The target is an ASCH domain-containing protein from Candidatus Berkelbacteria.

Target sequence: MARKHLAVFVKGMAEKILSGVKSVEVRLSLHEVLPYKKVSKDDIIFLKISGGKIIGRVSVDNVLYYENLDKETVLNIQKEYNQEVSMDESFWQSKYSAKFATIIFLKKPTKFLASLVFRKTDRRPWVIIEEEGHRVDE

Starting binder sequence: EPYEPPLPPGLSAQQRRDVADARVIARYQYQVLGQDPEELDRNFIRALAETVGAPVELTLDEFVRVVQ

Backbone model:
């Protein structure tokens, strides 16, 4: 059952997904928060720019989850994936205390023909906007 | 509830997918975020017009005439 997500990206990162430069997304946290354990293969992620519009979508090819992280494991994730994650050193340094990780391998980035206005009233960087797809036998 | 106009015939697969996504996103803004349906309609009509190549800056009535 495919979910549809909306995820907020800092300037430049959503564009890197659409161009294919960034093919892996990483979300790290101290607590169990979205998207941890809520992303599956073939889910759709709508790409919202922080303070901006939704500019496109990407599909999930695969996902890995980590729990009980320590700094050494965060460093190993950085070493293995950061070429595709495309975040700077200060990002990773800010995540050394994280306990949970979601590693999302991306496919089929598609820019919308027209960017969509989305007025967000909360500060959550990730939300699920549709839990299930349409029935095919309807 | 936000207005969901019928689509013109002959849309490409990407145009149809973009419209479907825009409807999902607008529905969430209405049902979950409680946003003003008139503002959502204006934003949706603009996005739909741009997606299908119709003139932008249309009212709802003007858009319906152009795509019928």
């Amino acid at each position: 059952m495919a979910r549809k997500h909306l995820a907020v990206f800092v300037k430049g990162m959503a564009e890197k997904i659409l161009s294919g430069v960034k093919s892996v997304e990483v979300r790290l946290s101290l607590h169990e928060v979205l998207p941890y354990k809520k992303v599956s293969k073939d889910d759709i992620i709508f790409l919202k720019i922080s303070g901006g519009k939704i500019i496109g979508r990407v599909s999930v090819d695969n996902v890995l989850y980590y729990e009980n992280l320590d700094k050494e494991t965060v460093l190993n994730i950085q070493k293995e994936y950061n070429q595709e994650v495309s975040m700077d050193e200060s990002f990773w340094q800010s995540k050394y205390s994280a306990k949970f990780a979601t590693i999302i391998f991306l496919k089929k980035p598609t820019k919308f023909l027209a960017s969509l206005v989305f007025r967000k009233t909360d500060r959550r960087p990730w939300v699920i906007i549709e839990e299930e797809g349409h029935r095919v036998d309807e | 509830e936000p207005y969901e106009p019928p689509l013109p015939p002959g849309l490409s697969a990407q145009q149809r997918r973009d419209v479907a996504d825009a409807r999902v996103i607008a529905r969430y803004q209405y049902q979950v975020l409680g946003q003003d349906p008139e503002e959502l309609d204006r934003n949706f009509i603009r996005a739909l017009a741009e997606t299908v190549g119709a003139p932008v800056e249309l009212t709802l009535d003007e858009f319906v005439r152009v795509v019928q």

All structures and changes in binding described here are computed, and none has been confirmed by measurement.

## Trial 1: Q15->I and R17->N

The starting binder is the first template. In its first helix, Q15 grazes target L113, while R17 lies against the like-charged target R57. With Q15->I and R17->N, predicted affinity falls. I15 remains peripheral, and N17 has no steady contact. Losing the packing on R57 may matter, but the substitutions cannot be separated.

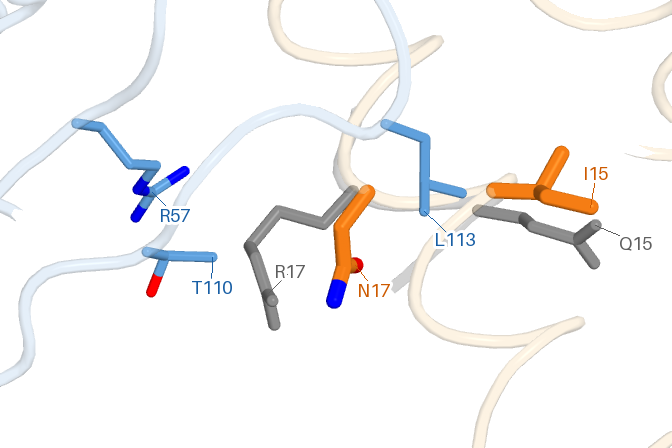
R17->N and Q15->I near target R57, T110 and L113, with old side chains gray, new ones orange and target residues blue. Dashes in these pictures mark polar contacts in a single prediction; the text goes by what most predictions agree on, which may be fewer bonds.

## Trial 2: G10->D

Binder G10 sits in a loop, with no stable target contact. Predicted affinity rises with G10->D, and this variant becomes the template. D10 makes no steady contact either, so the contacts leave the gain unexplained.

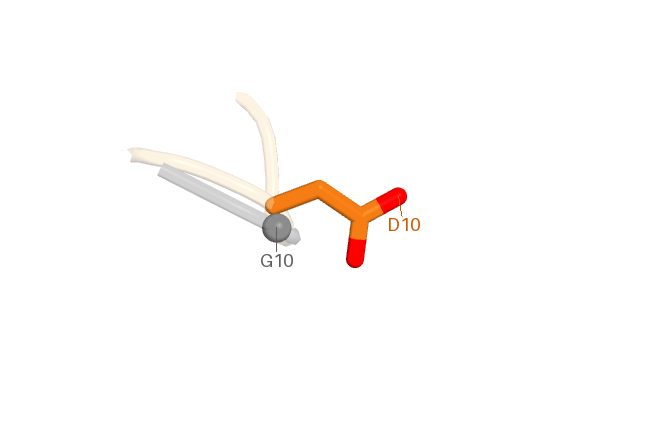
G10->D, with no target residue close enough to draw.

## Trial 3: D21->E

In the first helix, D21 packs against target F46, R57 and F112 and forms a salt bridge with R57. D21->E brings a sharp fall in predicted affinity, and the binder can no longer be placed reliably. Since the charge is preserved, the extra methylene probably fits this site poorly.

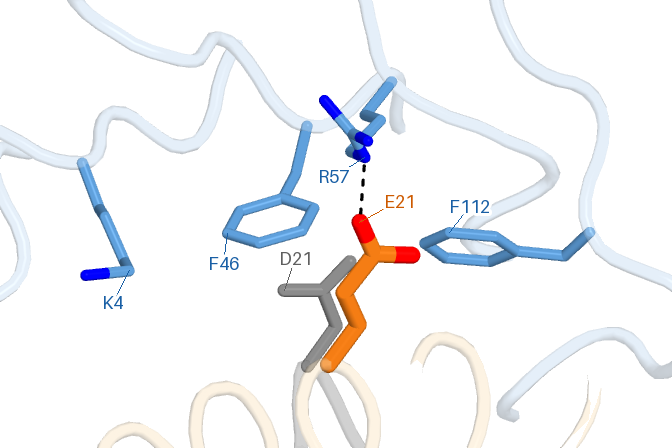
D21->E beside target K4, F46, R57 and F112.

## Trial 4: Q35->E

Q35, in the loop between the first two helices, rests on target R119. After Q35->E, predicted affinity falls. E35 keeps that contact and adds a salt bridge to R119, so the contacts do not explain the decline. A new charge pair need not be a net gain.

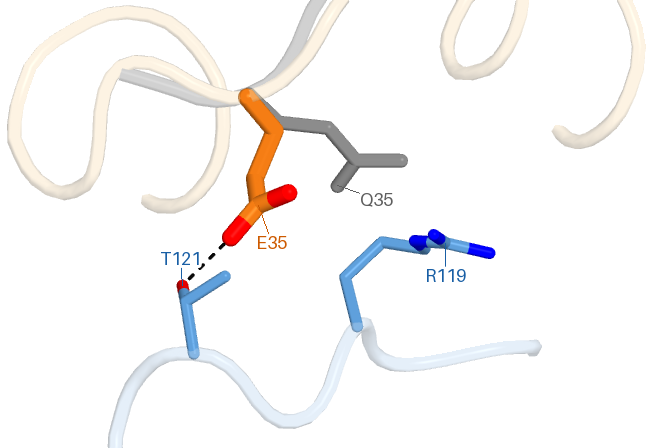
Q35->E near target R119 and T121.

## Trial 5: R17->Q

R17->Q removes the binder's positive charge next to target R57. Predicted affinity is essentially unchanged, and the template stays. Q17 still packs on R57, suggesting that the like-charge pairing costs little overall.

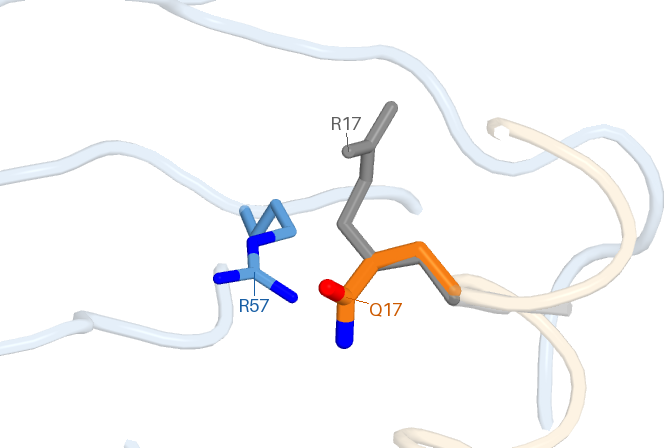
R17->Q beside target R57.

## Trial 6: D21->N

D21->N neutralizes the aspartate that pairs with target R57 beside F46 and F112. Predicted affinity falls steeply, and no dependable binding arrangement emerges. Asparagine preserves size without charge, as glutamate preserved charge without size, so the site appears to require both.

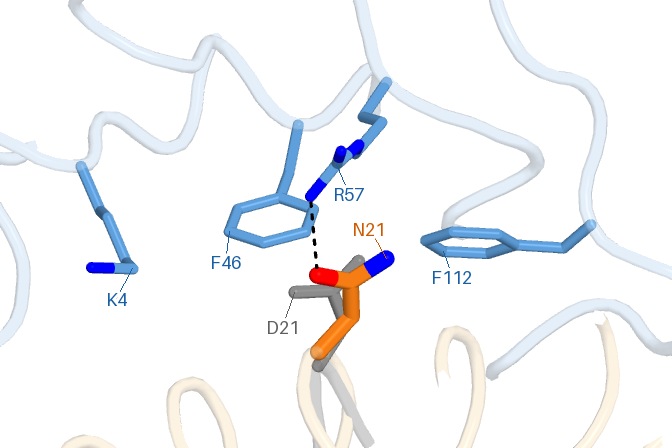
D21->N with target K4, F46, R57 and F112.

## Trial 7: Q29->M and N43->D

Q29, in the first helix, packs on target F118 and hydrogen-bonds to the R119 backbone, while N43, in the second, touches target V117. Together, Q29->M and N43->D cause a large fall in predicted affinity. M29 retains F118 but loses the hydrogen bond, and D43 loses steady contact. The binder shifts, parting its Y28 and L33 from F118 and its Q35 from R119. Either the missing bond or a charge near hydrophobic V117 could be responsible.

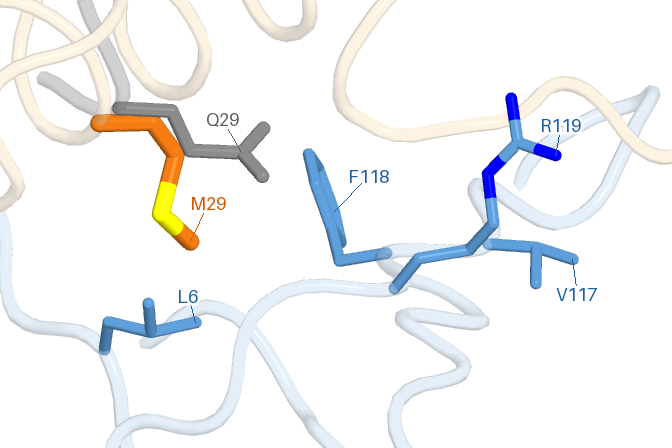
Q29->M near target L6, V117, F118 and R119.

## Trial 8: D18->G

In the first helix, D18 packs on target F112 and hydrogen-bonds to the L113 backbone. Predicted affinity falls on making D18->G. Glycine retains neither contact, and binder Q14 loses its bond to the target K111 backbone. Despite gains elsewhere, the binder probably holds this target loop less securely.

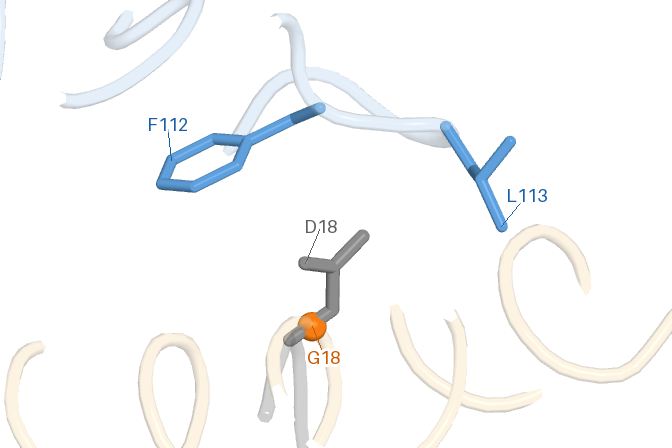
D18->G beside target F112 and L113.

## Trial 9: I25->W

I25, also in the first helix, sits against the hydrophobic target residues F46, I54 and F118. With I25->W, predicted affinity falls heavily and the placement of the binder becomes uncertain. The indole ring is probably too bulky for this patch.

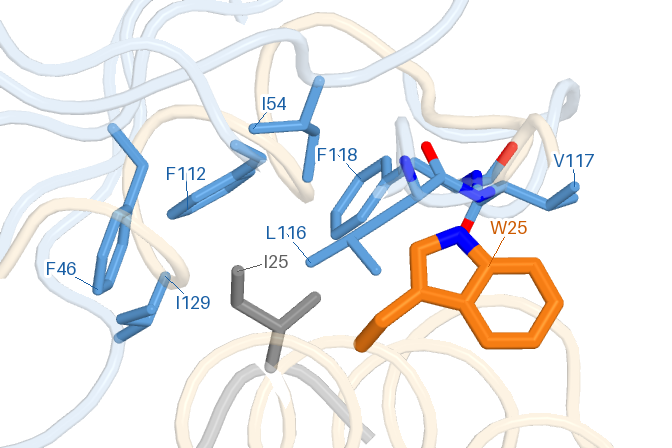
I25->W laid onto the earlier design's pose, among target F46, I54, F112, L116, V117, F118 and I129.

## Trial 10: R27->P and E50->R

R27, in the first helix, forms a salt bridge with target E130, and E50, in the second, touches target A114. Combining R27->P and E50->R makes predicted affinity fall sharply, leaving no trustworthy model of the complex. Proline cannot form the salt bridge and may distort the helix, although the charge reversal at position 50 could also contribute.

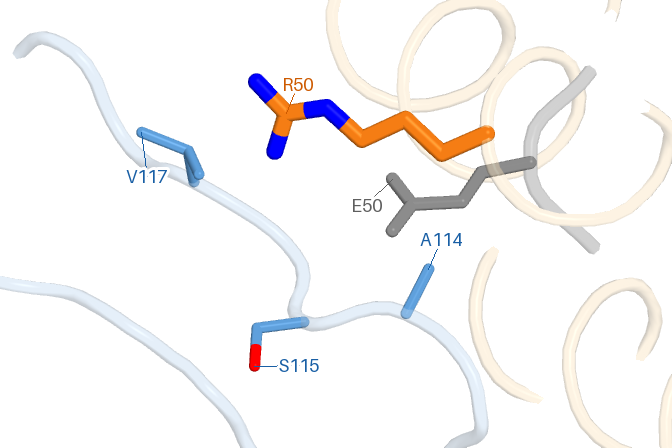
E50->R near target A114, S115 and V117.

## Trial 11: L33->D

Late in the first helix, L33 contacts target F118 and D122. L33->D leaves predicted affinity about level and is not retained. D33 has no steady partner, which suggests that the leucine's packing is dispensable.

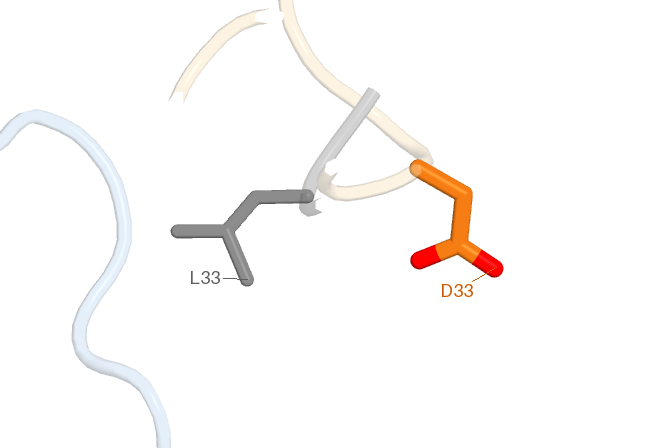
L33->D, with the old binder laid onto the new pose and no target residue close enough to draw.

## Trial 12: R17->Q and N43->I

This trial pairs R17->Q, facing target R57, with N43->I, where the asparagine touches target V117. Predicted affinity rises, and both substitutions enter the template. Q17 keeps its R57 contact, while I43 packs on both V117 and R119. Because R17->Q alone was neutral, the gain probably comes from isoleucine, whose nonpolar surface suits valine and the aliphatic stem of arginine.

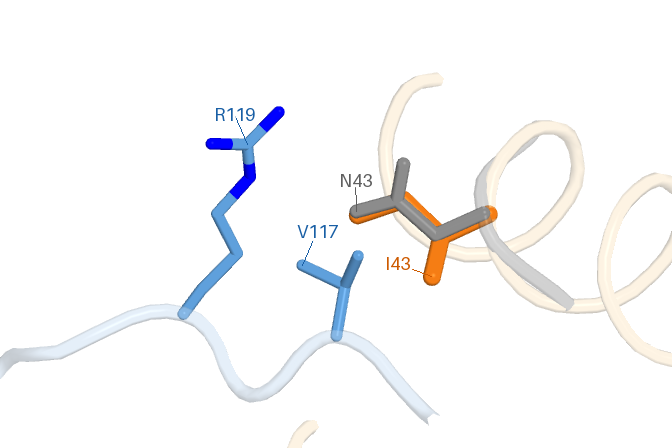
N43->I beside target V117 and R119.

## Trial 13: D18->H and A22->M

D18 holds target F112 and the L113 backbone, and A22, a helical turn along, touches target L116. Under D18->H and A22->M, predicted affinity falls a long way. H18 keeps the old contacts and adds target A114, and M22 still meets L116. However, binder Q14 loses its bond to K111, and binder V24 and R27 leave E130. The larger side chains may displace the helix.

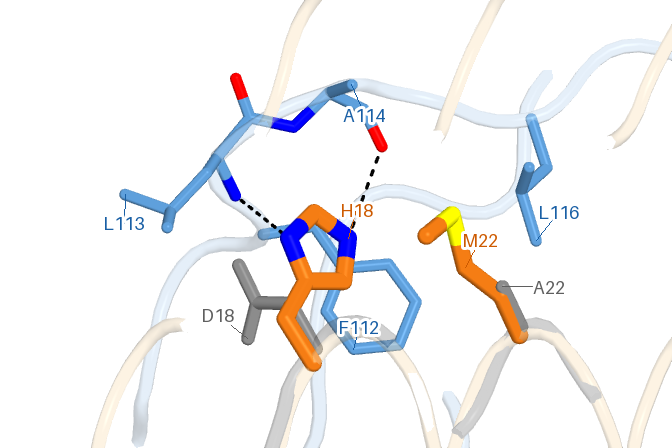
D18->H and A22->M near target F112, L113, A114 and L116.

## Trial 14: D18->N and V52->I

D18->N neutralizes the aspartate at target F112 and L113, while V52->I alters a second-helix residue with no steady target contact. The fall in predicted affinity is large, and the complex cannot be modelled with confidence. An amide may bond to the L113 backbone less well than a carboxylate, though an effect of V52->I cannot be excluded.

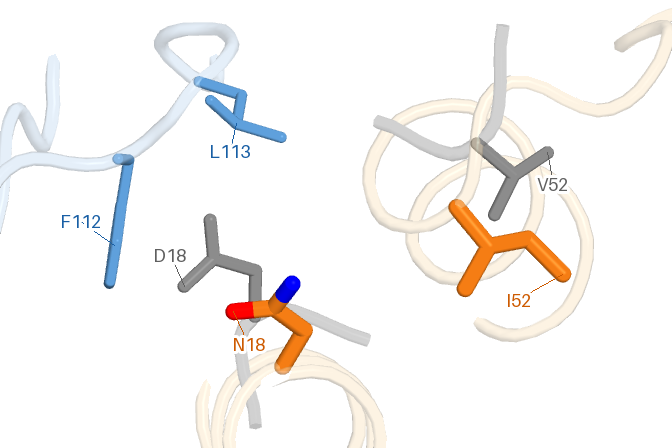
D18->N and V52->I, with target F112 and L113.

## Trial 15: Q14->V and E39->W

Q14 bonds to the target K111 backbone and packs on L113, while E39, in the second helix, forms a salt bridge with target R119. Predicted affinity falls substantially with Q14->V and E39->W. V14 still touches L113, and W39 lies on V117 and R119, but both polar links disappear, as does binder I43's contact with R119. The added hydrophobic surface apparently cannot compensate, though each substitution's share is unknown.

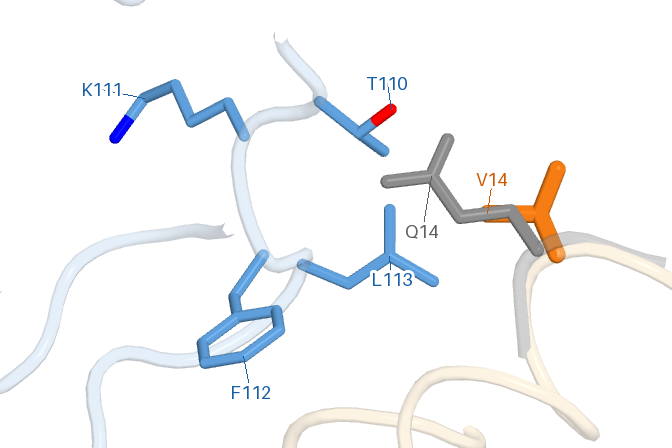
Q14->V near target T110, K111, F112 and L113.

## Trial 16: D18->S

D18->S shortens the side chain that meets target F112 and the L113 backbone. Predicted affinity falls sharply. S18 only brushes those residues and makes no backbone bond, while binder V24 and R27 lose target E130. Taken with the other variants here, this suggests that aspartate's reach and charge help seat the whole helix.

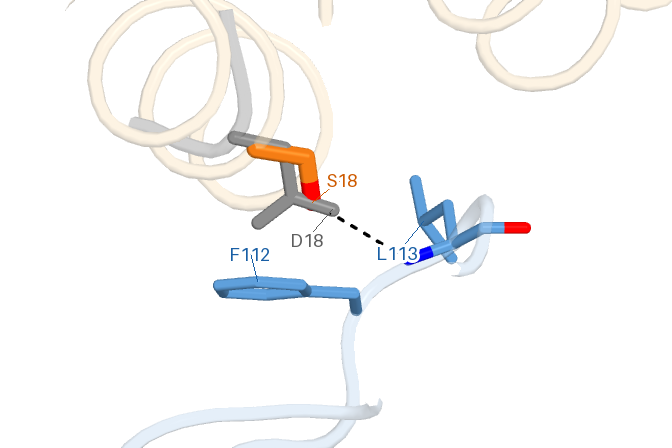
D18->S beside target F112 and L113.

## Trial 17: A22->M

A22->M alone enlarges the binder residue resting on target L116. Predicted affinity falls. M22 meets target A114 instead, and binder Q29 loses its bond to the R119 backbone, consistent with crowding. The steeper fall in trial 13 suggests that D18->H carried a further cost.

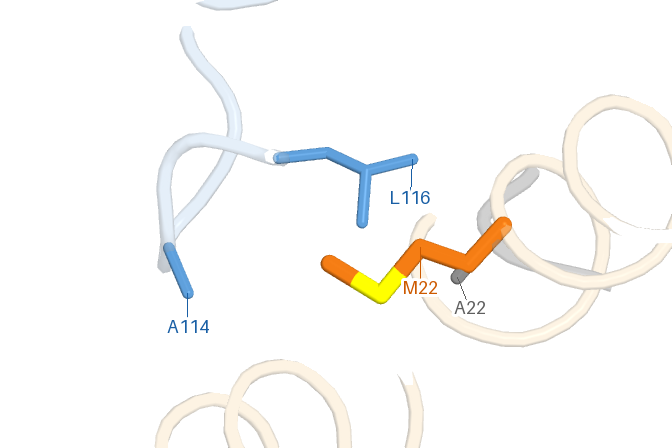
A22->M near target A114 and L116.

## What the target favors

The best design comes from trial 12 and carries G10->D, R17->Q and N43->I. Its predicted affinity is far above that of the starting binder, and its interface is modelled with confidence.

Final binder sequence: EPYEPPLPPDLSAQQRQDVADARVIARYQYQVLGQDPEELDRIFIRALAETVGAPVELTLDEFVRVVQ

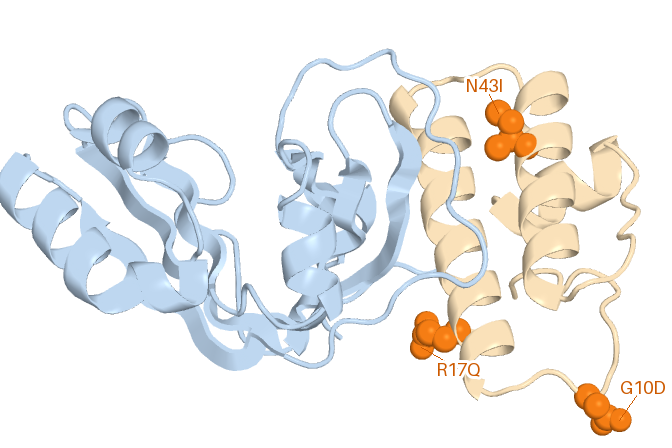
The final complex, with the target pale blue, the binder pale orange and side chains that differ from the start as orange spheres.

The predictions favor a first helix anchored by aspartates, with D21 paired to target R57 and D18 bonded to the target L113 backbone. Beside them, they favor a small residue at binder position 22 and a medium-sized aliphatic one at 25, against target F46 and I54. In the second helix, isoleucine at 43 appears to suit target V117 and R119. Aspartate at binder position 10 is favored for reasons the contacts do not reveal, while positions 17 and 33 tolerate some change.

The polar links from binder Q14 and Q29 to the target backbone, from R27 to target E130 and from E39 to target R119 also seem worth keeping, although these residues were replaced only in paired substitutions. The predictions argue against replacing either anchoring aspartate, adding bulk at 22 or 25, placing glutamate at 35 and, less certainly, putting proline within the first helix.